Tuning a nanobody against a DUF493 protein

The target was a DUF493 domain-containing protein from uncultured Victivallis sp., possibly one domain of it.

Target sequence: MSEEPMKIRGEELKFPVDWEYRIIVDAAREENVRKEVEGCLRSHGISPTIHEGLHSGGGKYRTLKVPVTLLDRGMMDSLSADLAKIEGVKFLL

Starting nanobody, numbered sequentially along the chain: EVQLQASGGGLVQPGGSLRLSCAASGITLSTYHVSWYRQAPGKQREVVATIETGDITLYQDSVEGRFTISRDMAKNTVYLQMNSLKPEDTAVYFCNAQDARNLGLHYWGQGTQVTVSS

Predicted starting complex, target first:
Amino acid sequence: MSEEPMKIRGEELKFPVDWEYRIIVDAAREENVRKEVEGCLRSHGISPTIHEGLHSGGGKYRTLKVPVTLLDRGMMDSLSADLAKIEGVKFLL
Amino acid sequence: EVQLQASGGGLVQPGGSLRLSCAASGITLSTYHVSWYRQAPGKQREVVATIETGDITLYQDSVEGRFTISRDMAKNTVYLQMNSLKPEDTAVYFCNAQDARNLGLHYWGQGTQVTVSS
């Protein structure tokens, strides 16, 4: 079996990077979280694009997929911190 | 040195089962979100299942009810049990571990081929 090229993502990203946040949200709060995520993205100068992702087997949680281009570590840290503070966000991936 | 060793792929008939394993060394998976991704020829890599550090499991619609992700922390290993396999599940499967405390820190395992053919 030939070994396919594998991207080894080490301990540190190299910027700029095309990143896709996977935001695990309480399904009951999904509409509000989506609205807050859009506002957060706009405040960072990003046109929002949000896709539906994975969901839990019981339906309690959903994932929002949010592709962004991150220009540097400061942008990633600031945007990630703002997203993580949104009420109803369980985890940011 | 961090390594994720993905294994368990193979050739199976439709309706069959496989269990994929992702064994880690150099890190302890208890503080990592672990996901299985797959990539079919000519397609983008897509996430199919995730288990986060609090043991919430999440699945892509097309695999829910057929695939089960689980952890065995004594073996520092995450599994993907794949039942009722279909030809459209044919892909190279990869495991990914993301540090729950450092969002940008990811590790990828090498792929393991799953082929489902009649």

Every structure and binding effect described here was computed, not measured.

We began in the nanobody's CDR3 with N102R+L103V+H106Q. N102 grazed the target's R73, L103 lay against its Y21, M76, L92 and L93, and H106 rested on its W19. Predicted affinity increased, and this became the working design. V103 contacted the target's W19, Y21, S80 and L92, and its backbone hydrogen-bonded to R73. Q106 stayed on W19, while R102 leaned against R73 despite their like charges. The shorter valine may have seated the loop better, but the three mutations share the credit.

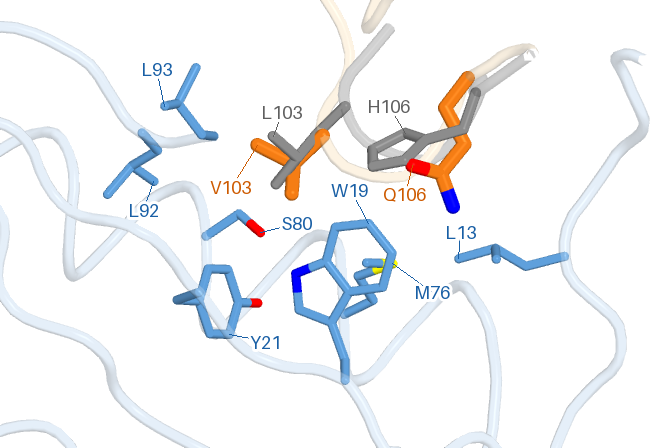
L103V and H106Q, with old side chains in gray, new ones in orange, and target residues including W19, Y21 and L92 in blue. Throughout, dashed lines are the polar contacts of just the one model drawn; only those that persist from model to model count as bonds in the text.

Next came G104R, at a CDR3 glycine that only brushed the target's L13, W19, R73 and M76. The design underperformed badly in silico. The arginine reached M76 and formed a salt bridge with D77, but sat near the positive R73, and binder residues R102 and V103 both lost hold of R73. The long side chain probably displaced its neighbors.

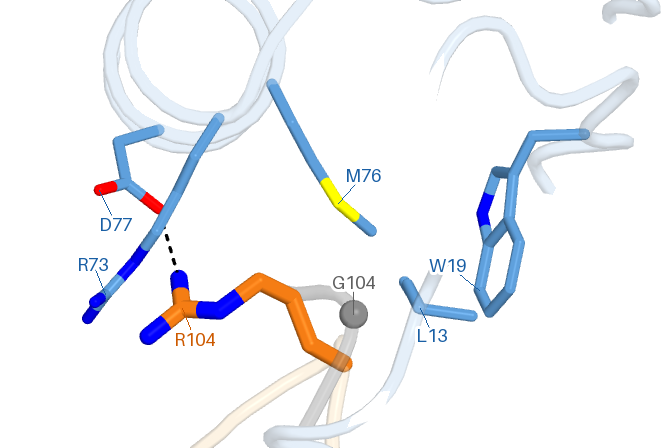
G104R beside target residues W19, R73, M76 and D77.

D99F+L105V changed two CDR3 residues that had no consistent contact with the target in the working design. Predicted affinity increased sharply, and both mutations were carried forward. Neither new residue made a steady contact in this model either, so the contacts did not explain the gain.

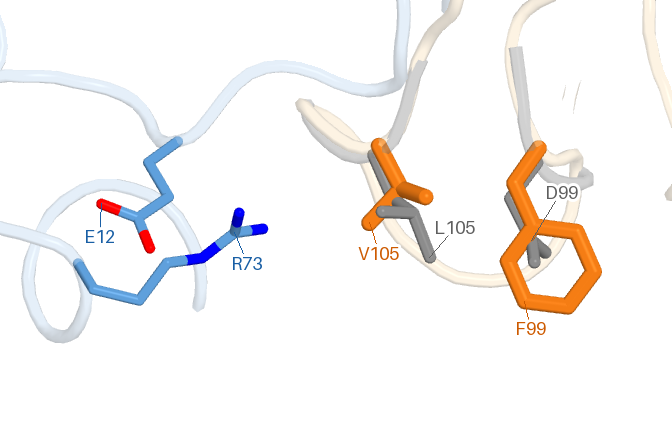
D99F and L105V, shown with target residues E12 and R73.

In CDR2, L58E replaced a leucine that lay across the target's I24, L54, H55, S56 and Y61. Predicted affinity hardly moved, and leucine stayed. The glutamate kept all those partners but Y61 and hydrogen-bonded to the target's T63, perhaps an even trade.

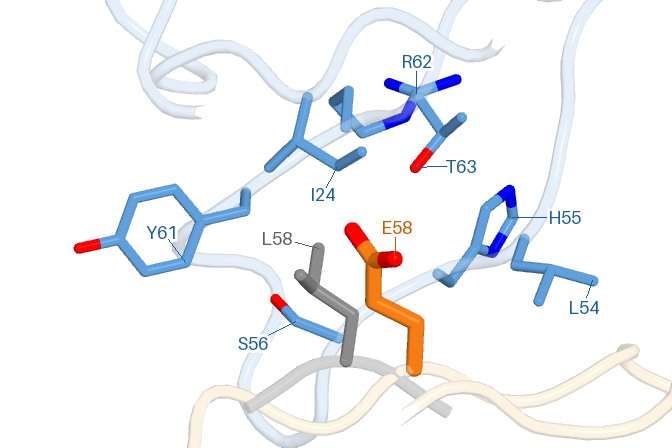
L58E among target residues I24, L54, H55, Y61 and T63.

G104A added just a methyl group to the glycine near the target's L13, W19, R73 and M76. A large decrease in predicted affinity followed, even though alanine settled against L13, W19 and M76. The loop may need either the close approach or the unusual backbone angles that glycine allows.

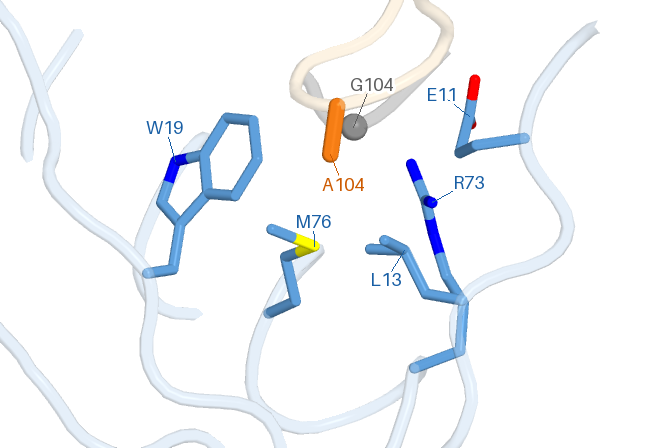
G104A with target residues L13, W19, R73 and M76.

G104F offered an aromatic ring to the same lightly touched, largely hydrophobic patch. It fell far below the working design in silico. The ring contacted the target's L13, W19, Y21, L70 and M76, but the binder's R102 lost its contact with R73 and a salt bridge it had by then formed with D77. V103 also lost its backbone bond to R73. Filling this space apparently disturbed the rest of the loop.

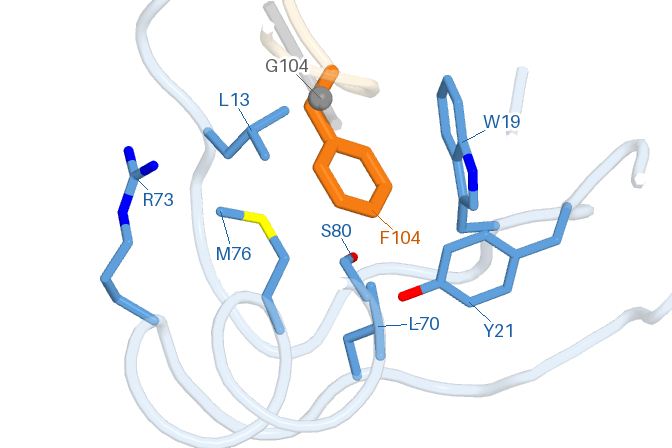
G104F with target residues L13, W19, Y21, L70 and M76.

S35L+Y59D+R102Y touched all three binder loops. S35 in CDR1 hydrogen-bonded to the target's R22, Y59 in CDR2 paired backbone to backbone with its H55, and R102 engaged its R73 and D77. Predicted affinity decreased steeply. D59 kept the backbone bond, and Y102 stayed on R73 while exchanging the salt bridge for a hydrogen bond to D77. Leucine could not hydrogen-bond to R22, and the binder's T50 lost its bond there too. Stripping that arginine of polar partners was one plausible cost.

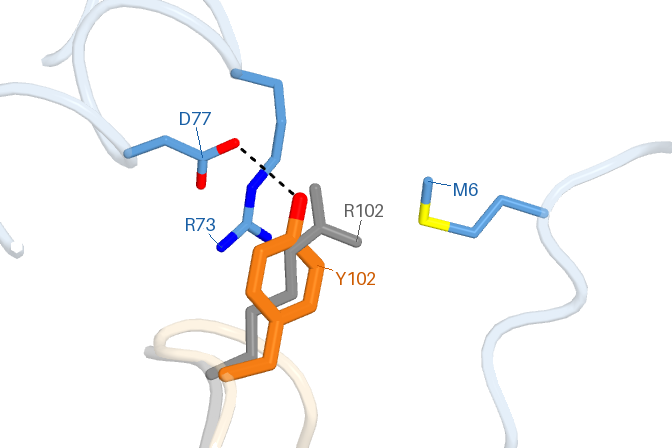
R102Y near target residues R73 and D77.

We then looked at H33W+L58Q+R102Q. H33 in CDR1 rested on the target's F91 and L93, L58 covered I24, Y61 and residues 54 to 56, and R102 held R73 and D77. In silico, the combination underperformed by a wide margin. W33 added I24, while Q58 left I24 and Y61 and hydrogen-bonded to T63. Q102 had no lasting target contact, and the binder's V103 lost its bond to R73. A loosened CDR3 could account for this, although the bulky tryptophan might also have contributed.

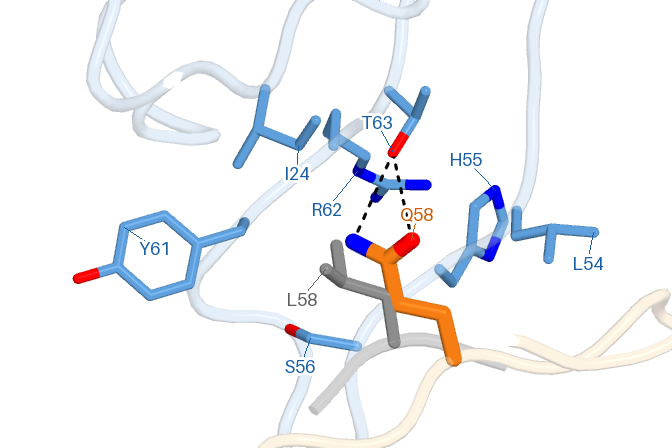
L58Q with target residues I24, L54, H55, Y61 and T63.

In T57P+V103I+Q106H, the CDR2 threonine only skimmed the target's H55, S56 and G57, V103 sat among its W19, Y21, S80 and L92, and Q106 lay on W19. Predicted affinity decreased. Yet I103 added M76 and L93, H106 added a backbone bond to the target's G10, and P57 remained peripheral. The contacts gave no clear cause, though proline may have strained CDR2.

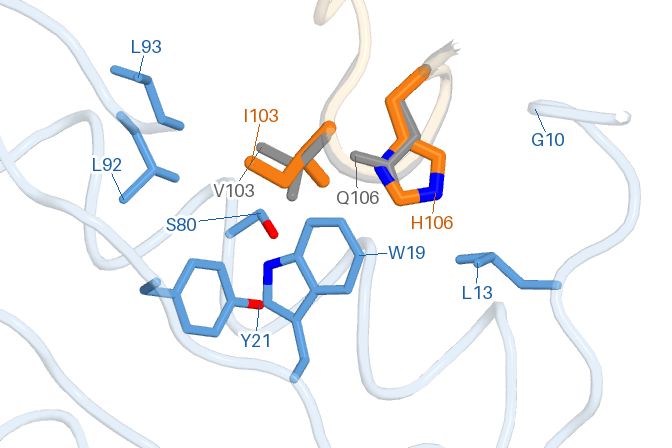
V103I and Q106H with target residues G10, W19, Y21, L92 and L93.

G54R+I56V altered CDR2, where G54 just reached the target's F91 and I56 leaned on its Y61. The two designs performed about equally in silico, so the working design stood. R54 lay against F91 and V56 still met Y61, suggesting some tolerance at this edge of the interface.

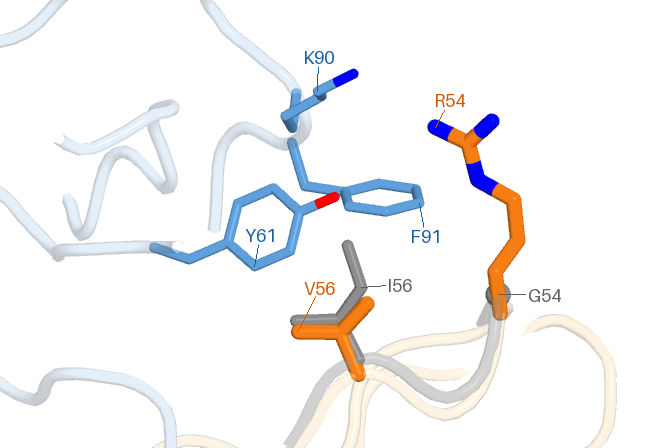
G54R and I56V near target residues Y61, K90 and F91.

S35Y+V105E replaced the serine bonded to the target's R22 and a CDR3 valine without a regular partner. The result was a large decrease in predicted affinity. Y35 pressed against R22 and L93 without the hydrogen bond, and the binder's V47 and T50 lost R22 while its Q98 lost L93. E105 found no steady partner. Crowding around R22 seemed likely, though the added charge could not be excluded.

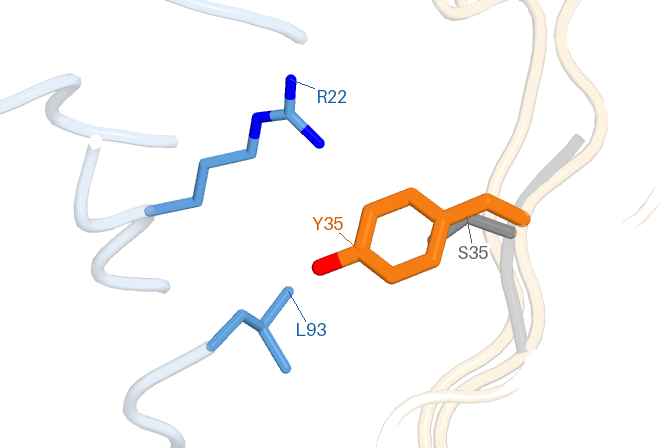
S35Y with target residues R22 and L93.

H33G+G104K removed the ring resting on the target's F91 and L93 and put lysine at the glycine near its W19 and M76. This design underperformed severely in silico. The model could not place the nanobody reliably, so no new contacts could be read, and either mutation could have been responsible.

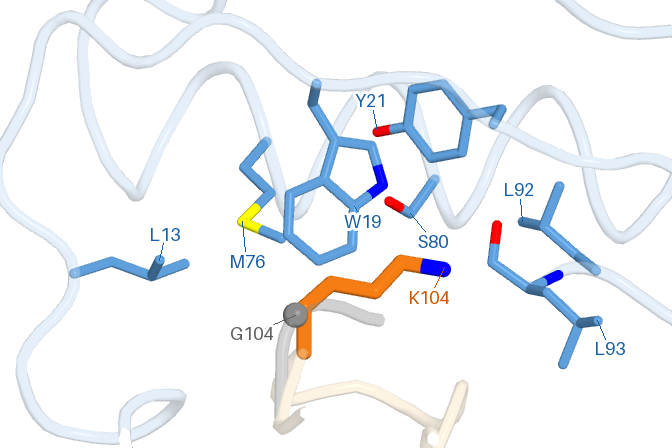
G104K with target residues L13, W19, Y21 and M76.

I56V+G104Y+Q106H combined mutations at the isoleucine on the target's Y61, the glycine near its R73, and the glutamine on its W19. Predicted affinity decreased greatly. V56 and H106 kept those partners, and Y104 touched G10, L13, W19 and M76 and hydrogen-bonded to R73. But the binder's R102 lost both R73 and D77, echoing the displacement seen with phenylalanine.

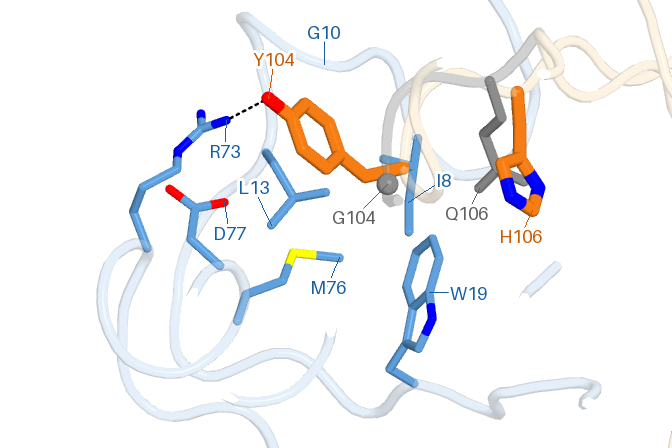
G104Y and Q106H with target residues G10, L13, W19, R73 and M76.

With T50E+Y107S we came to a CDR2 threonine hydrogen-bonded to the target's R22 and a CDR3 tyrosine lying on its R9 and G10. Predicted affinity was essentially unchanged, and neither mutation was kept. E50 formed a salt bridge with R22, and the binder's Y37 gained a hydrogen bond to it. Meanwhile V47 lost R22, and S107 scarcely reached R9. Gains and losses may have canceled.

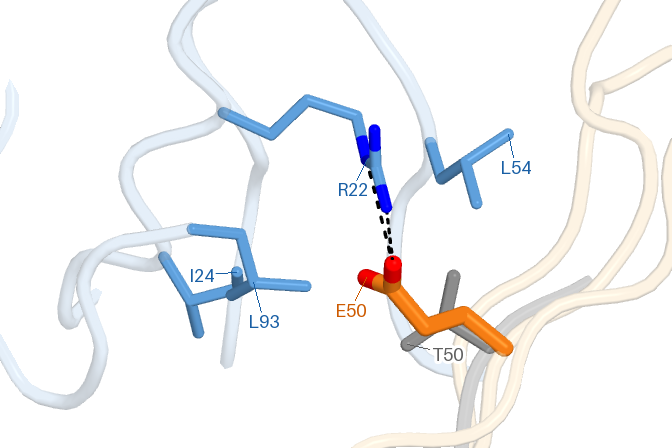
T50E with target residues R22, I24, L54 and L93.

E52N+G104A shortened a CDR2 glutamate lying on the target's I24 and F91, and again added a methyl to the glycine by its W19. The pair underperformed the working design in silico. N52 kept only F91, while A104 again met L13, W19 and M76. Since alanine alone had been costly, it was the likelier cause.

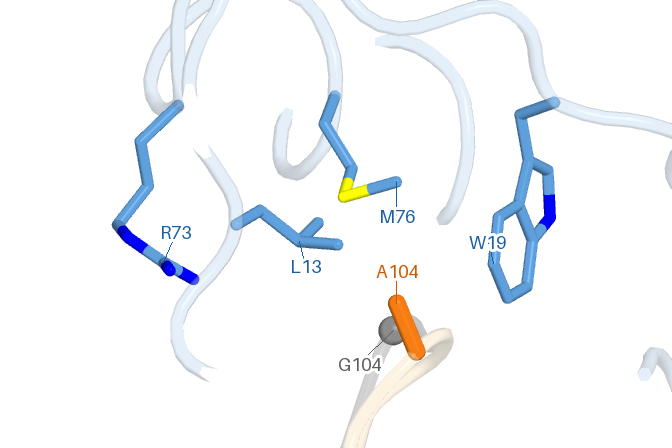
G104A with target residues L13, W19, R73 and M76.

E52L changed only that glutamate on the target's I24 and F91. It outperformed the working design in silico and took its place. Leucine kept both partners and added L93, while the binder's I56 gained F91 and its L58 lost Y61. A nonpolar side chain probably suited this hydrophobic strand surface better than a carboxylate, which is costly to pull out of water.

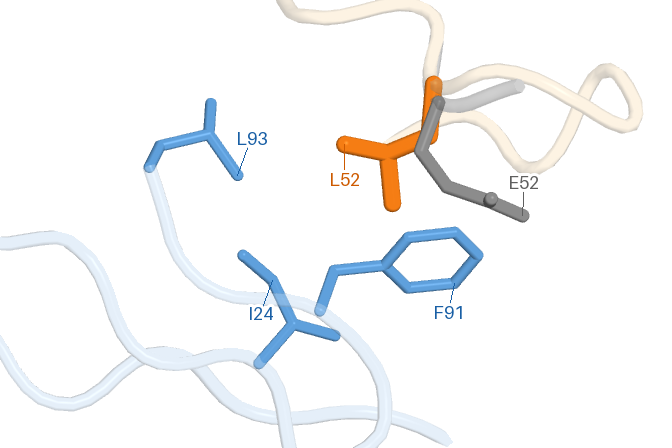
E52L with target residues I24, F91 and L93.

S35N+Y59H revisited the serine bonded to the target's R22 and the tyrosine paired with the backbone of its H55. There was no appreciable change in predicted affinity, and the working design was retained. Both hydrogen bonds survived, presumably because asparagine is still small and polar, and a backbone bond depends little on the side chain.

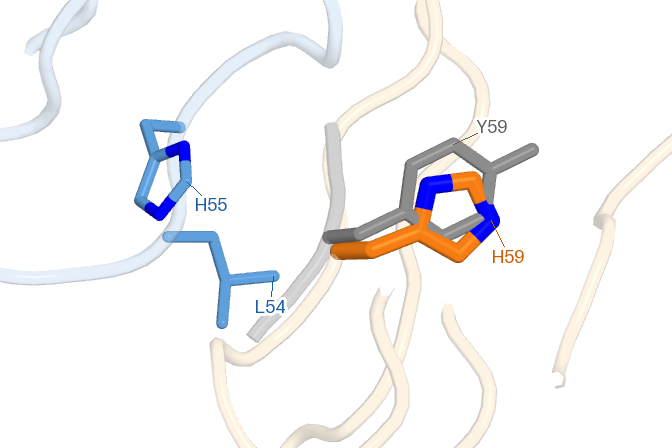
Y59H near target residues L54 and H55.

The best design overall carried E52L+D99F+N102R+L103V+L105V+H106Q. It far outperformed the starting nanobody in silico, and its interface was modelled with confidence.

Final sequence: EVQLQASGGGLVQPGGSLRLSCAASGITLSTYHVSWYRQAPGKQREVVATILTGDITLYQDSVEGRFTISRDMAKNTVYLQMNSLKPEDTAVYFCNAQFARRVGVQYWGQGTQVTVSS

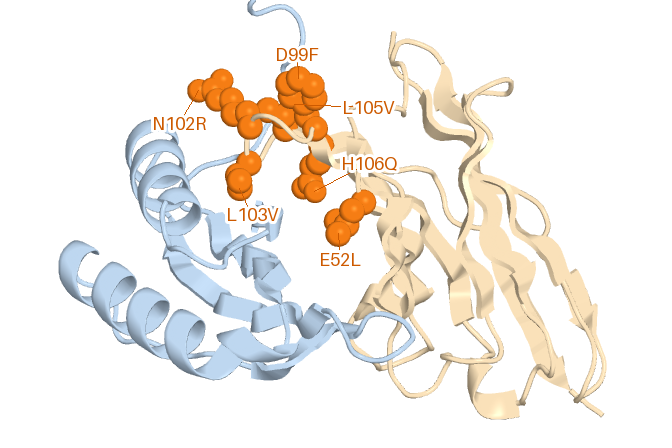
The final complex, with the target in pale blue, the binder in pale orange, and side chains that differ from the start as orange spheres.

So what did this target want from a binder? The predictions favored covering its hydrophobic strand residues I24, F91 and L93, with leucine at binder position 52 alongside H33 and I56. L58 extended the contact toward the target's L54 and H55, though glutamate was tolerated there, and binder residue 59 held H55 through its backbone. At the target's R22, they favored polar partners: a small serine or asparagine at binder position 35, and threonine or glutamate at 50.

In CDR3, the predictions favored arginine at 102, within reach of the target's D77, and a compact valine at 103 against its W19, Y21 and L92, with the backbone bonded to R73. They also favored F99 and V105 as a pair. Both touched the target's I8 in the final model, although the reason for their benefit remained uncertain.

The changes to avoid, on these predictions, were bulky residues at binder position 35, mutations that pulled R102 and V103 off the target's R73, and above all replacing G104. Every design without that glycine underperformed in silico, even when the new side chain touched more of the target.